Designing a minibinder against a tail terminator

The target was a tail terminator protein, or possibly one domain of it, with this sequence: MADSKRLQILKALTTHLETLVNYDVNGKVWRGRTRPADESDQPFICMFEMPPEYEDQADNLVSSMPWYIGLQGYIRPDKTHPTDPAHNFMAEVKQKLGELANDGGADRPGENFMLGGLVEDIEVDGGMCFEADETTNCCYFALKLTLTIAENLGDPYA

The binder was a helical miniprotein of 87 residues, which began as: SIREELKEVLEELKEEVEEFMEEYADQVEDEDIALMINFGYFLLRIINHMLRIIRKGKGDEERLEEMMEFIESLKEIFRKNRKRFER

In silico complex, binder last:
């Protein structure tokens, strides 16, 4: 059974992030999980998605559309400068995501380029870091990603 | 002031997100509604943290401007998607 195009993209993004070298998030990039994992699981990443913006199309038309994804990465705060670890974690995640925009030059096969061609564009916007909230002992970053995707409403597997 | 403007934006968006989540809480079998509610948790965590910064009198003007830009982009996304479920 093949995954839908949307799920293929989410899985590819998850797998890509799980290969971070300086932060062990293997098996800890969670999609759709509303409650953070236990503090002992840090560092970890939570991924949140909006529905793609294609609902106004009346027929099976393929078109490019934005798809917004929020990332929150949690990490142990520093005792002296509490949010510094979140800033470093966010920077590494941004760098990792930036690899997806690197085509490796004109003649190089782009195995990671645009998630292996699954998306037309990836944009990482700003980002903010926060101290631990009252419910966790982790500081965290929040990022907004905008993926540009093409999806056939009559065939979600294409 | 930017501090007062940001506070107003955050409080207004907080109410909108909370109202959506409460109104649609029993319809999560609809995948798009479930996604909107999950994104609502992402938004509320950010909104509540920004409000704490503002209420403690923290954040210089540059920081507050960054907060405004970030939350305004998220607000636009939420409101655009919210319209799909109105009435």
């Amino acid at each position: 059974m093949a995954d839908s195009k949307r799920l293929q993209i989410l899985k590819a993004l998850t797998t890509h992030l799980e290969t971070l070298v300086n932060y062990d998030v293997n098996g800890k990039v969670w999609r759709g999980r509303t409650r953070p994992a236990d503090e002992s699981d840090q560092p970890f990443i939570c991924m949140f998605e909006m529905p793609p913006e294609y609902e106004d199309q009346a027929d099976n038309l393929v078109s490019s559309m934005p798809w917004y994804i929020g990332l929150q990465g949690y990490i142990r705060p520093d005792k002296t400068h509490p949010t510094d670890p979140a800033h470093n974690f966010m920077a590494e995640v941004k760098q990792k995501l930036g690899e997806l925009a690197n085509d490796g030059g004109a003649d190089r096969p782009g195995e990671n380029f645009m998630l292996g061609g699954l998306v037309e564009d990836i944009e990482v916007d700003g980002g903010m870091c926060f101290e631990a909230d009252e419910t966790t002992n982790c500081c965290y970053f929040a990022l907004k990603l905008t993926l540009t995707i093409a999806e056939n409403l009559g065939d979600p597997y294409a | 002031s930017i501090r007062e403007e940001l506070k107003e934006v955050l409080e207004e968006l907080k109410e909108e997100v909370e109202e959506f989540m409460e109104e649609y809480a029993d319809q999560v079998e609809d995948e798009d509604i479930a996604l909107m509610i999950n994104f609502g948790y992402f938004l509320l965590r950010i909104i509540n943290h920004m409000l704490r910064i503002i209420r403690k009198g923290k954040g210089d003007e540059e920081r507050l401007e960054e907060m405004m830009e970030f939350i305004e982009s998220l607000k636009e996304i939420f409101r655009k998607n919210r319209k799909r479920f109105e009435r």

The site lay across the target's strands and neighbouring loops. It ran from Met50, Pro51 and Glu53, past Phe48, Gly70, Gln72 and Ala142, to Phe130 and Tyr140, and the binder faced it with its second and third helices. All structures and outcomes here were computed rather than measured, with changes in binding reflecting how a structure prediction model scored each interface. Each step made one swap in the template, meaning the best design up to that point.

We began with I46M, on the binder's second helix, and computed binding stayed about level. Isoleucine had rested against the target's Ala142, and methionine did the same. The more flexible hydrophobic chain found no new partner, and the starting design remained the template.

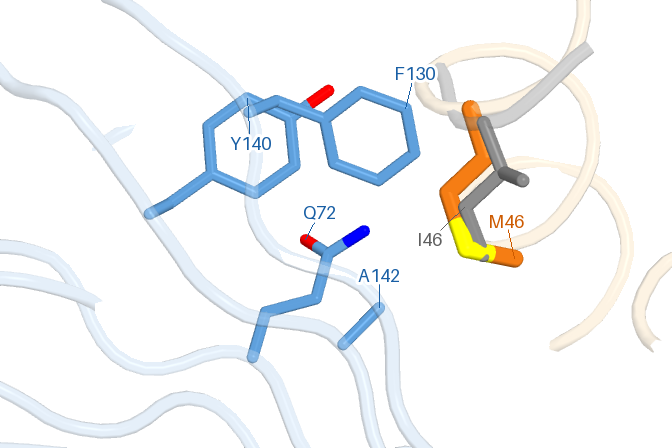
The I46M swap, with the old side chain in gray, the new one in orange, and target residues Gln72, Phe130, Tyr140 and Ala142 in blue. Throughout, dashed lines are the polar contacts of just the one model drawn; some don't hold up in repeat predictions, and the text doesn't count them.

N38M, on the same helix, was roughly equivalent by the score. Asparagine had hydrogen bonded to the backbone of the target's Gly32, whereas methionine lay against Gly32 and Thr34. Trading a polar bond for packing apparently came out even, so asparagine stayed.

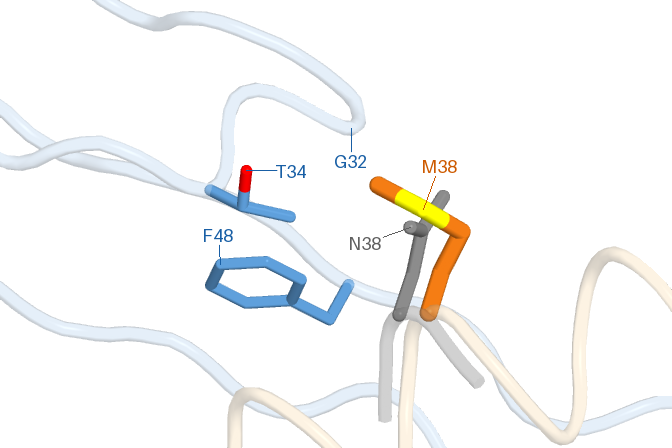
N38M beside target residues Gly32, Thr34 and Phe48.

Next door, F39I was predicted to weaken binding. Phenylalanine had leaned on the target's Phe48 and Met50, while isoleucine touched Met50 and Pro51 but missed Phe48. The binder's Met36 also lost touch with target Met50. Isoleucine is hydrophobic too, so the ring's reach and flat shape probably mattered. The swap was dropped.

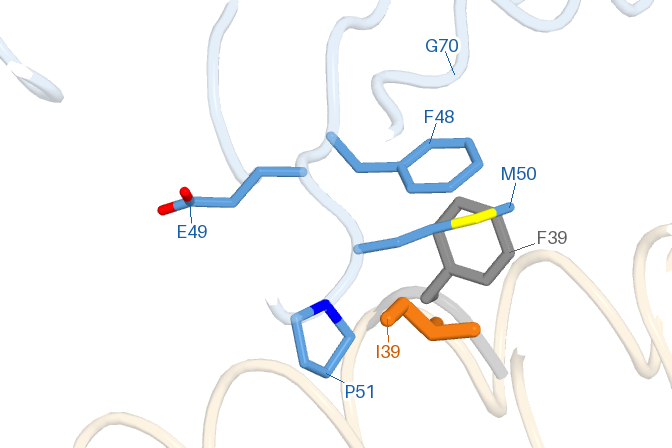
F39I with target residues Phe48, Met50 and Pro51.

With L35A, a turn earlier in that helix, computed binding went up. Leucine had sat against the target's Glu49 and Pro51, and alanine kept both partners, while the binder's Glu66 picked up a contact with target Met128. Perhaps the smaller side chain let the helix settle more comfortably, though the contacts did not establish that. This design became the template.

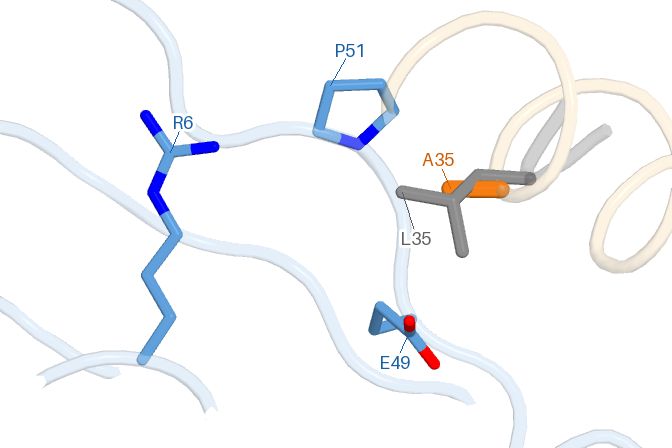
L35A near target residues Arg6, Glu49 and Pro51.

R45H, farther along the second helix, made little difference to predicted binding. In the template, arginine hydrogen bonded to the target's Gln72 and the backbone of Thr34. Histidine bonded instead to target Tyr74 and Tyr140 and lay against the latter. One polar arrangement seemed as good as the other, and arginine remained.

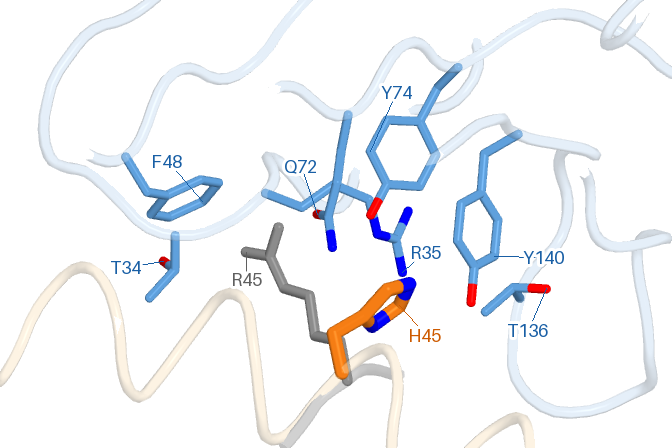
R45H among target residues Thr34, Gln72, Tyr74 and Tyr140.

The next step, F39D, was inferior by the score. Aspartate still touched the target's Met50 and formed a salt bridge with Lys144, but the contact with Phe48 was gone. Hydrogen bonds from the binder's Arg45 and Asn81 disappeared too. A charge is costly to strip of water, and the salt bridge likely could not repay both that cost and the lost aromatic packing. Phenylalanine was retained.

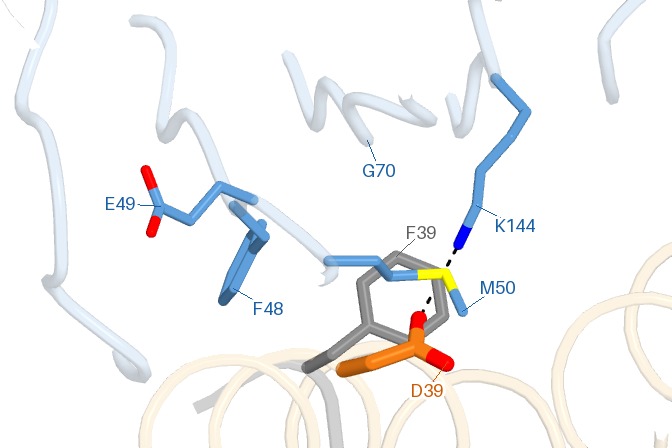
F39D with target residues Phe48, Met50 and Lys144.

I46L left computed binding essentially unchanged. Leucine preserved isoleucine's contact with the target's Ala142 and also reached Phe130. Taken with the methionine result, this suggested that similarly sized hydrophobic residues were interchangeable here, and the template kept isoleucine.

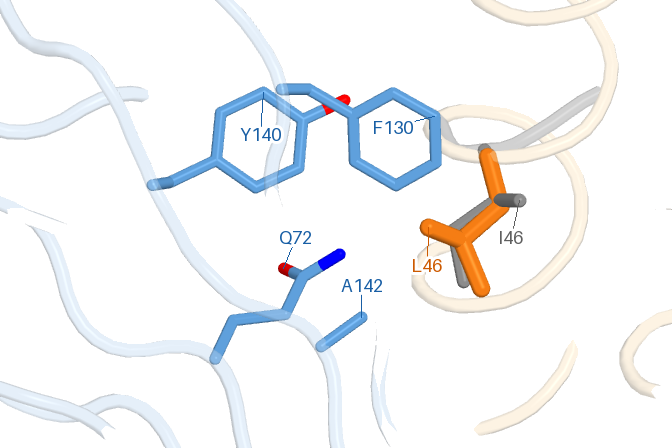
I46L facing target residues Phe130, Tyr140 and Ala142.

R45T was predicted to strengthen binding. Arginine's hydrogen bonds to the target's Thr34 and Gln72 gave way to threonine nestling against Gln72 and Tyr140, with a hydrogen bond from its own backbone to that tyrosine. The binder's Phe42 gained contact with target Leu71, although its Ser73 lost a bond to target Lys144. Histidine had also reached Tyr140 without benefit, so threonine's compactness may have been what helped. The swap joined Ala35 in the template.

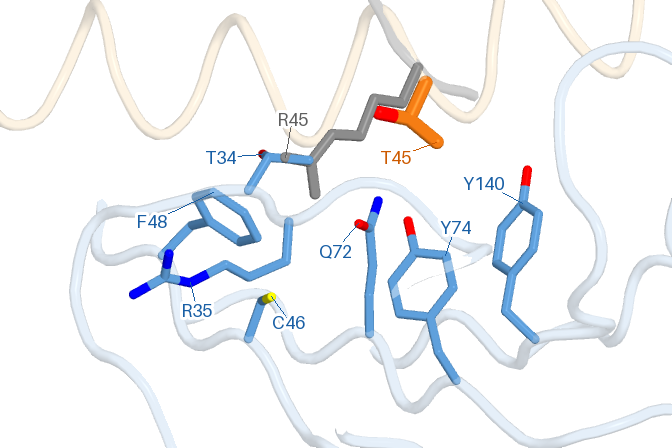
R45T among target residues Thr34, Gln72, Tyr74 and Tyr140.

Y41F, also on the second helix, came out about even by the score. Tyrosine had only grazed the target's Thr34 and Phe48, and phenylalanine settled against Thr34. The hydroxyl appeared to contribute little, and the swap was not carried forward.

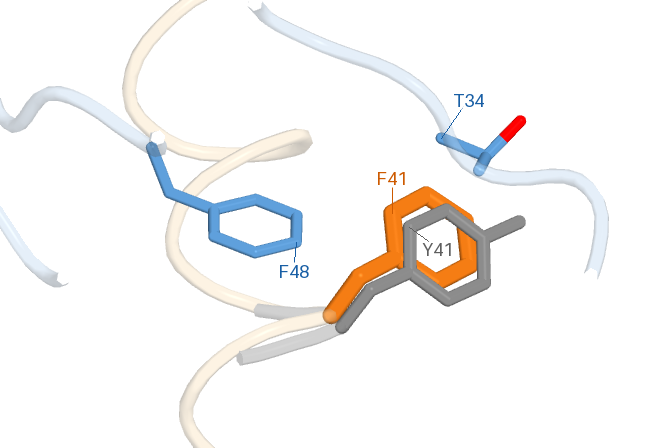
Y41F beside target residues Thr34 and Phe48.

On the third helix, S73W had no clear effect on predicted binding. Serine had been just brushing the target's Lys144. Tryptophan spread over Asp125 and Lys144, but the binder's Ile77 lost its own contact with that lysine. Gain and loss may have cancelled, and serine stayed.

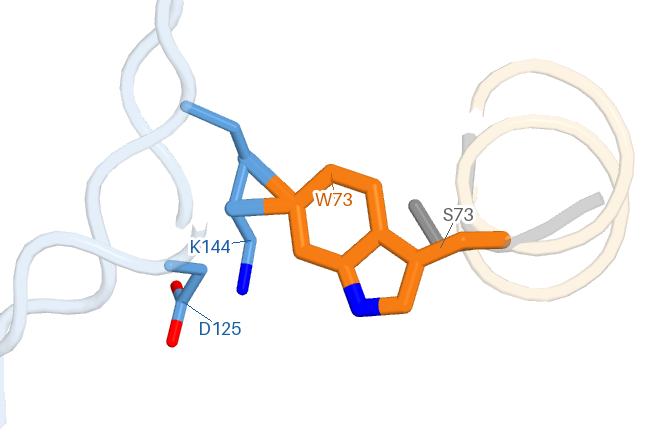
S73W next to target residues Asp125 and Lys144.

Back on the second helix, computed binding held steady with H49W. Histidine had touched the target's Phe130 and Tyr140 and hydrogen bonded to Tyr140 and the backbone of Glu131. Tryptophan gave up those bonds but extended its packing to target Asp133 and Cys138, while the binder's Arg52 traded a salt bridge with Asp133 for a bond to the Glu131 backbone. The larger ring fitted without any evident advantage and was not adopted.

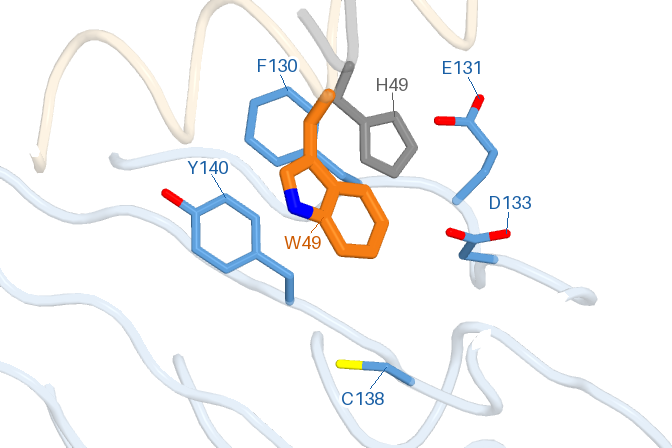
H49W with target residues Phe130, Glu131, Asp133, Cys138 and Tyr140.

M50V, at the binder's own Met50, was comparable to the template by the score. Both side chains met the target's Phe130, and with valine in place the binder's Met67 reached that ring as well. A smaller hydrophobic residue seemed sufficient, but the template was left as it was.

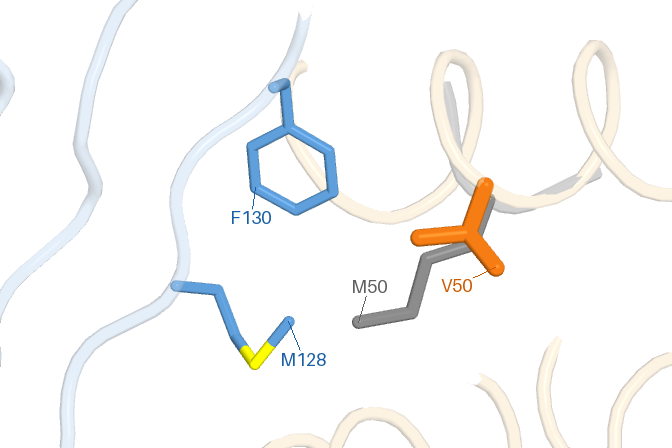
M50V near target residues Met128 and Phe130.

With F39R, computed binding went down sharply. Phenylalanine had lain against the target's Phe48 and Met50, but the arginine variant could not be placed reliably, so its contacts were unknown. A long, charged side chain was plausibly a poor match for this hydrophobic patch. The swap was discarded.

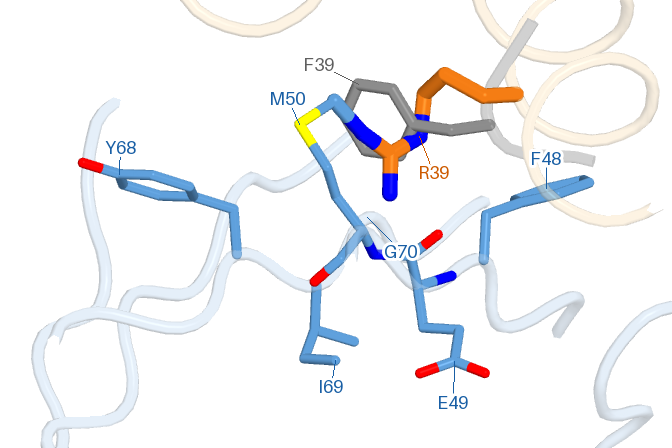
F39R with target residues Phe48, Met50, Tyr68 and Gly70.

N81L, on the third helix, was predicted to leave binding much the same. Asparagine had touched the target's Met50, and leucine shifted to Pro51 and Glu53. Nearby packing was reshuffled, with the binder's Ala35 and Phe42 gaining target Met50, while its Phe39 lost target Phe48 and its Phe42 lost target Leu71. So losing that Phe48 contact was not always costly, at least with the ring still present at binder position 39. Asparagine was kept.

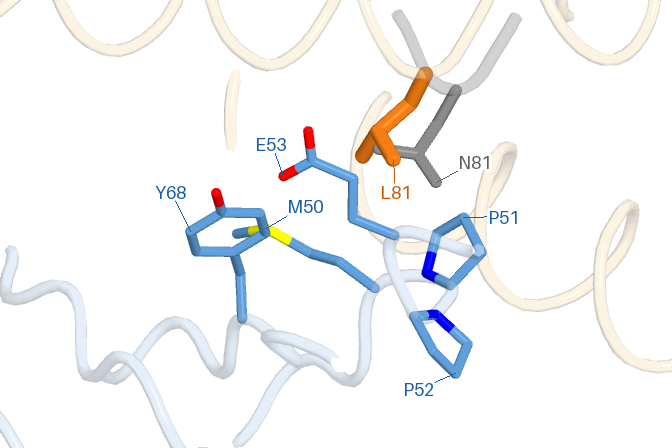
N81L alongside target residues Met50, Pro51 and Glu53.

A turn farther on, R84K scored about the same as the template. Lysine reproduced arginine's hydrogen bond to the backbone of the target's Pro52, though not its packing against Glu53. Either long, positive side chain could evidently serve as the donor, and arginine stayed.

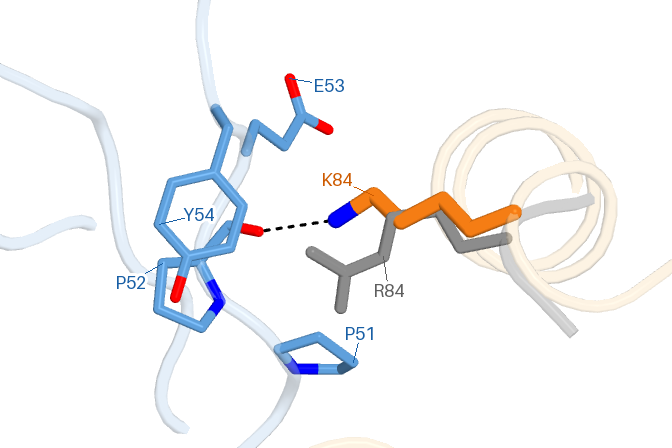
R84K by target residues Pro51, Pro52, Glu53 and Tyr54.

F42V, in the middle of the second helix, was predicted to weaken binding greatly. Phenylalanine had reached the target's Phe48, Gly70, Leu71, Gln72 and Ala142, and its backbone had hydrogen bonded to Gln72. Valine held on to Phe48 alone. The binder's Phe39 also came away from Phe48, and its Thr45 no longer lay against target Gln72 and Tyr140. Glycine and alanine leave room on a strand surface, and the ring probably filled a hollow that valine was too short to occupy. The template kept phenylalanine.

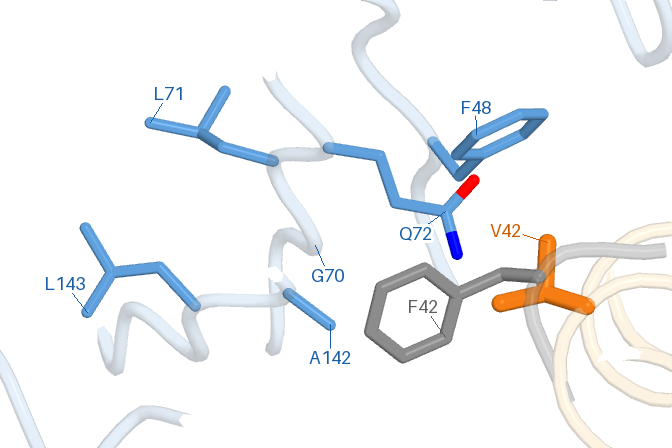
F42V over target residues Phe48, Gly70, Leu71, Gln72 and Ala142.

H49S proved superior by the score. Like histidine, serine touched the target's Phe130 and hydrogen bonded to Tyr140, but it gave up the packing against Tyr140 and the bond to Glu131. Elsewhere the binder's Ala35 reached target Met50 and its Ser73 regained the bond to target Lys144, while its Glu66 left target Met128. A small polar residue may have let the binder seat better, although tryptophan's neutral result argued against simple crowding. Serine entered the template.

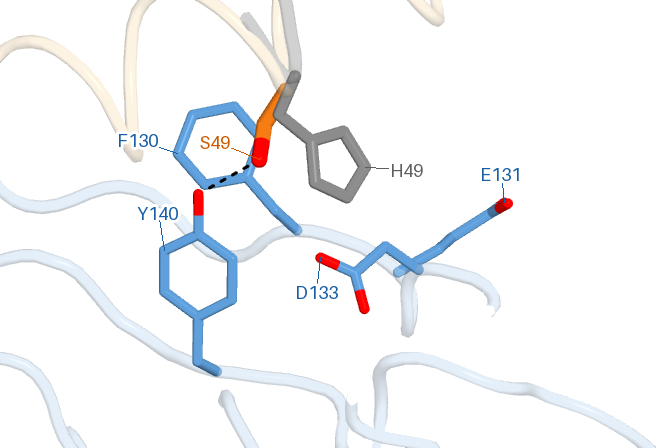
H49S with target residues Phe130, Glu131, Asp133 and Tyr140.

After K80M, on the third helix, computed binding hardly moved. Lysine had lain along the target's Glu53 and formed a salt bridge with it, whereas methionine scarcely reached it. Salt bridges near water often contribute little on balance, which might explain the indifference. The swap was not taken up.

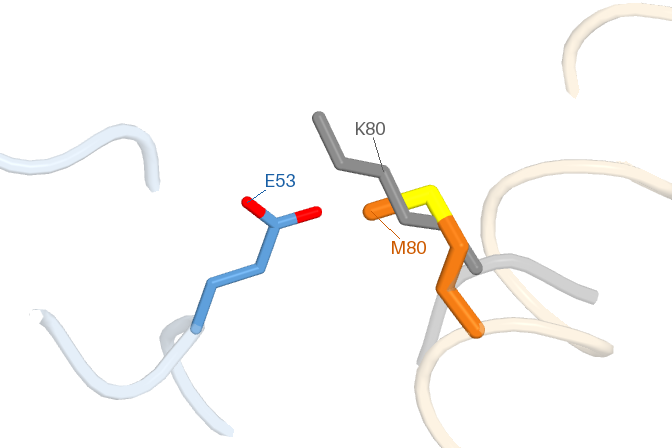
K80M opposite target residue Glu53.

The best design overall therefore carried L35A, R45T and H49S. It was far superior to the starting design by the score, and its interface was predicted with confidence. Its sequence was: SIREELKEVLEELKEEVEEFMEEYADQVEDEDIAAMINFGYFLLTIINSMLRIIRKGKGDEERLEEMMEFIESLKEIFRKNRKRFER

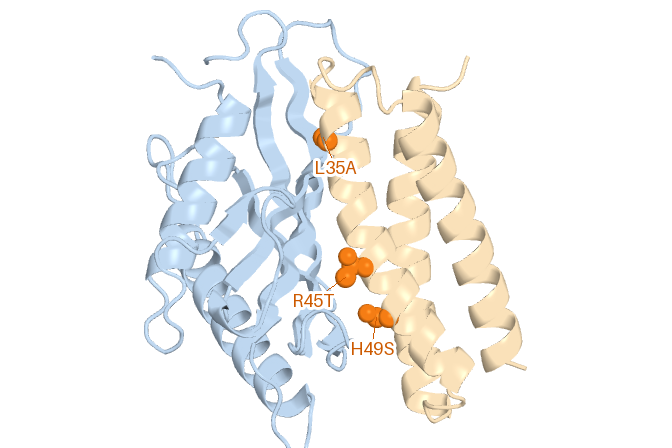
The whole final complex, with the target in pale blue, the binder in pale orange, and the side chains that differ from the start as orange spheres.

So what did this target want from a binder? Above all, the predictions favored phenylalanine at binder positions 42 and 39, the first lying over the target's Gly70 and Ala142 and the second against its Phe48 and Met50. Around those rings they favored small side chains along the second helix: alanine at 35 by target Pro51, threonine at 45 against target Gln72 and Tyr140, and serine at 49 bonding to that same tyrosine.

Binder positions 46 and 50 accepted each hydrophobic replacement tried, and positions 38, 41, 73, 80, 81 and 84 each tolerated the one alternative tested, while the extra bulk of tryptophan brought no predicted gain. The things to avoid, by these predictions, were shrinking either central ring to a branched aliphatic side chain and placing a charge of either sign at position 39.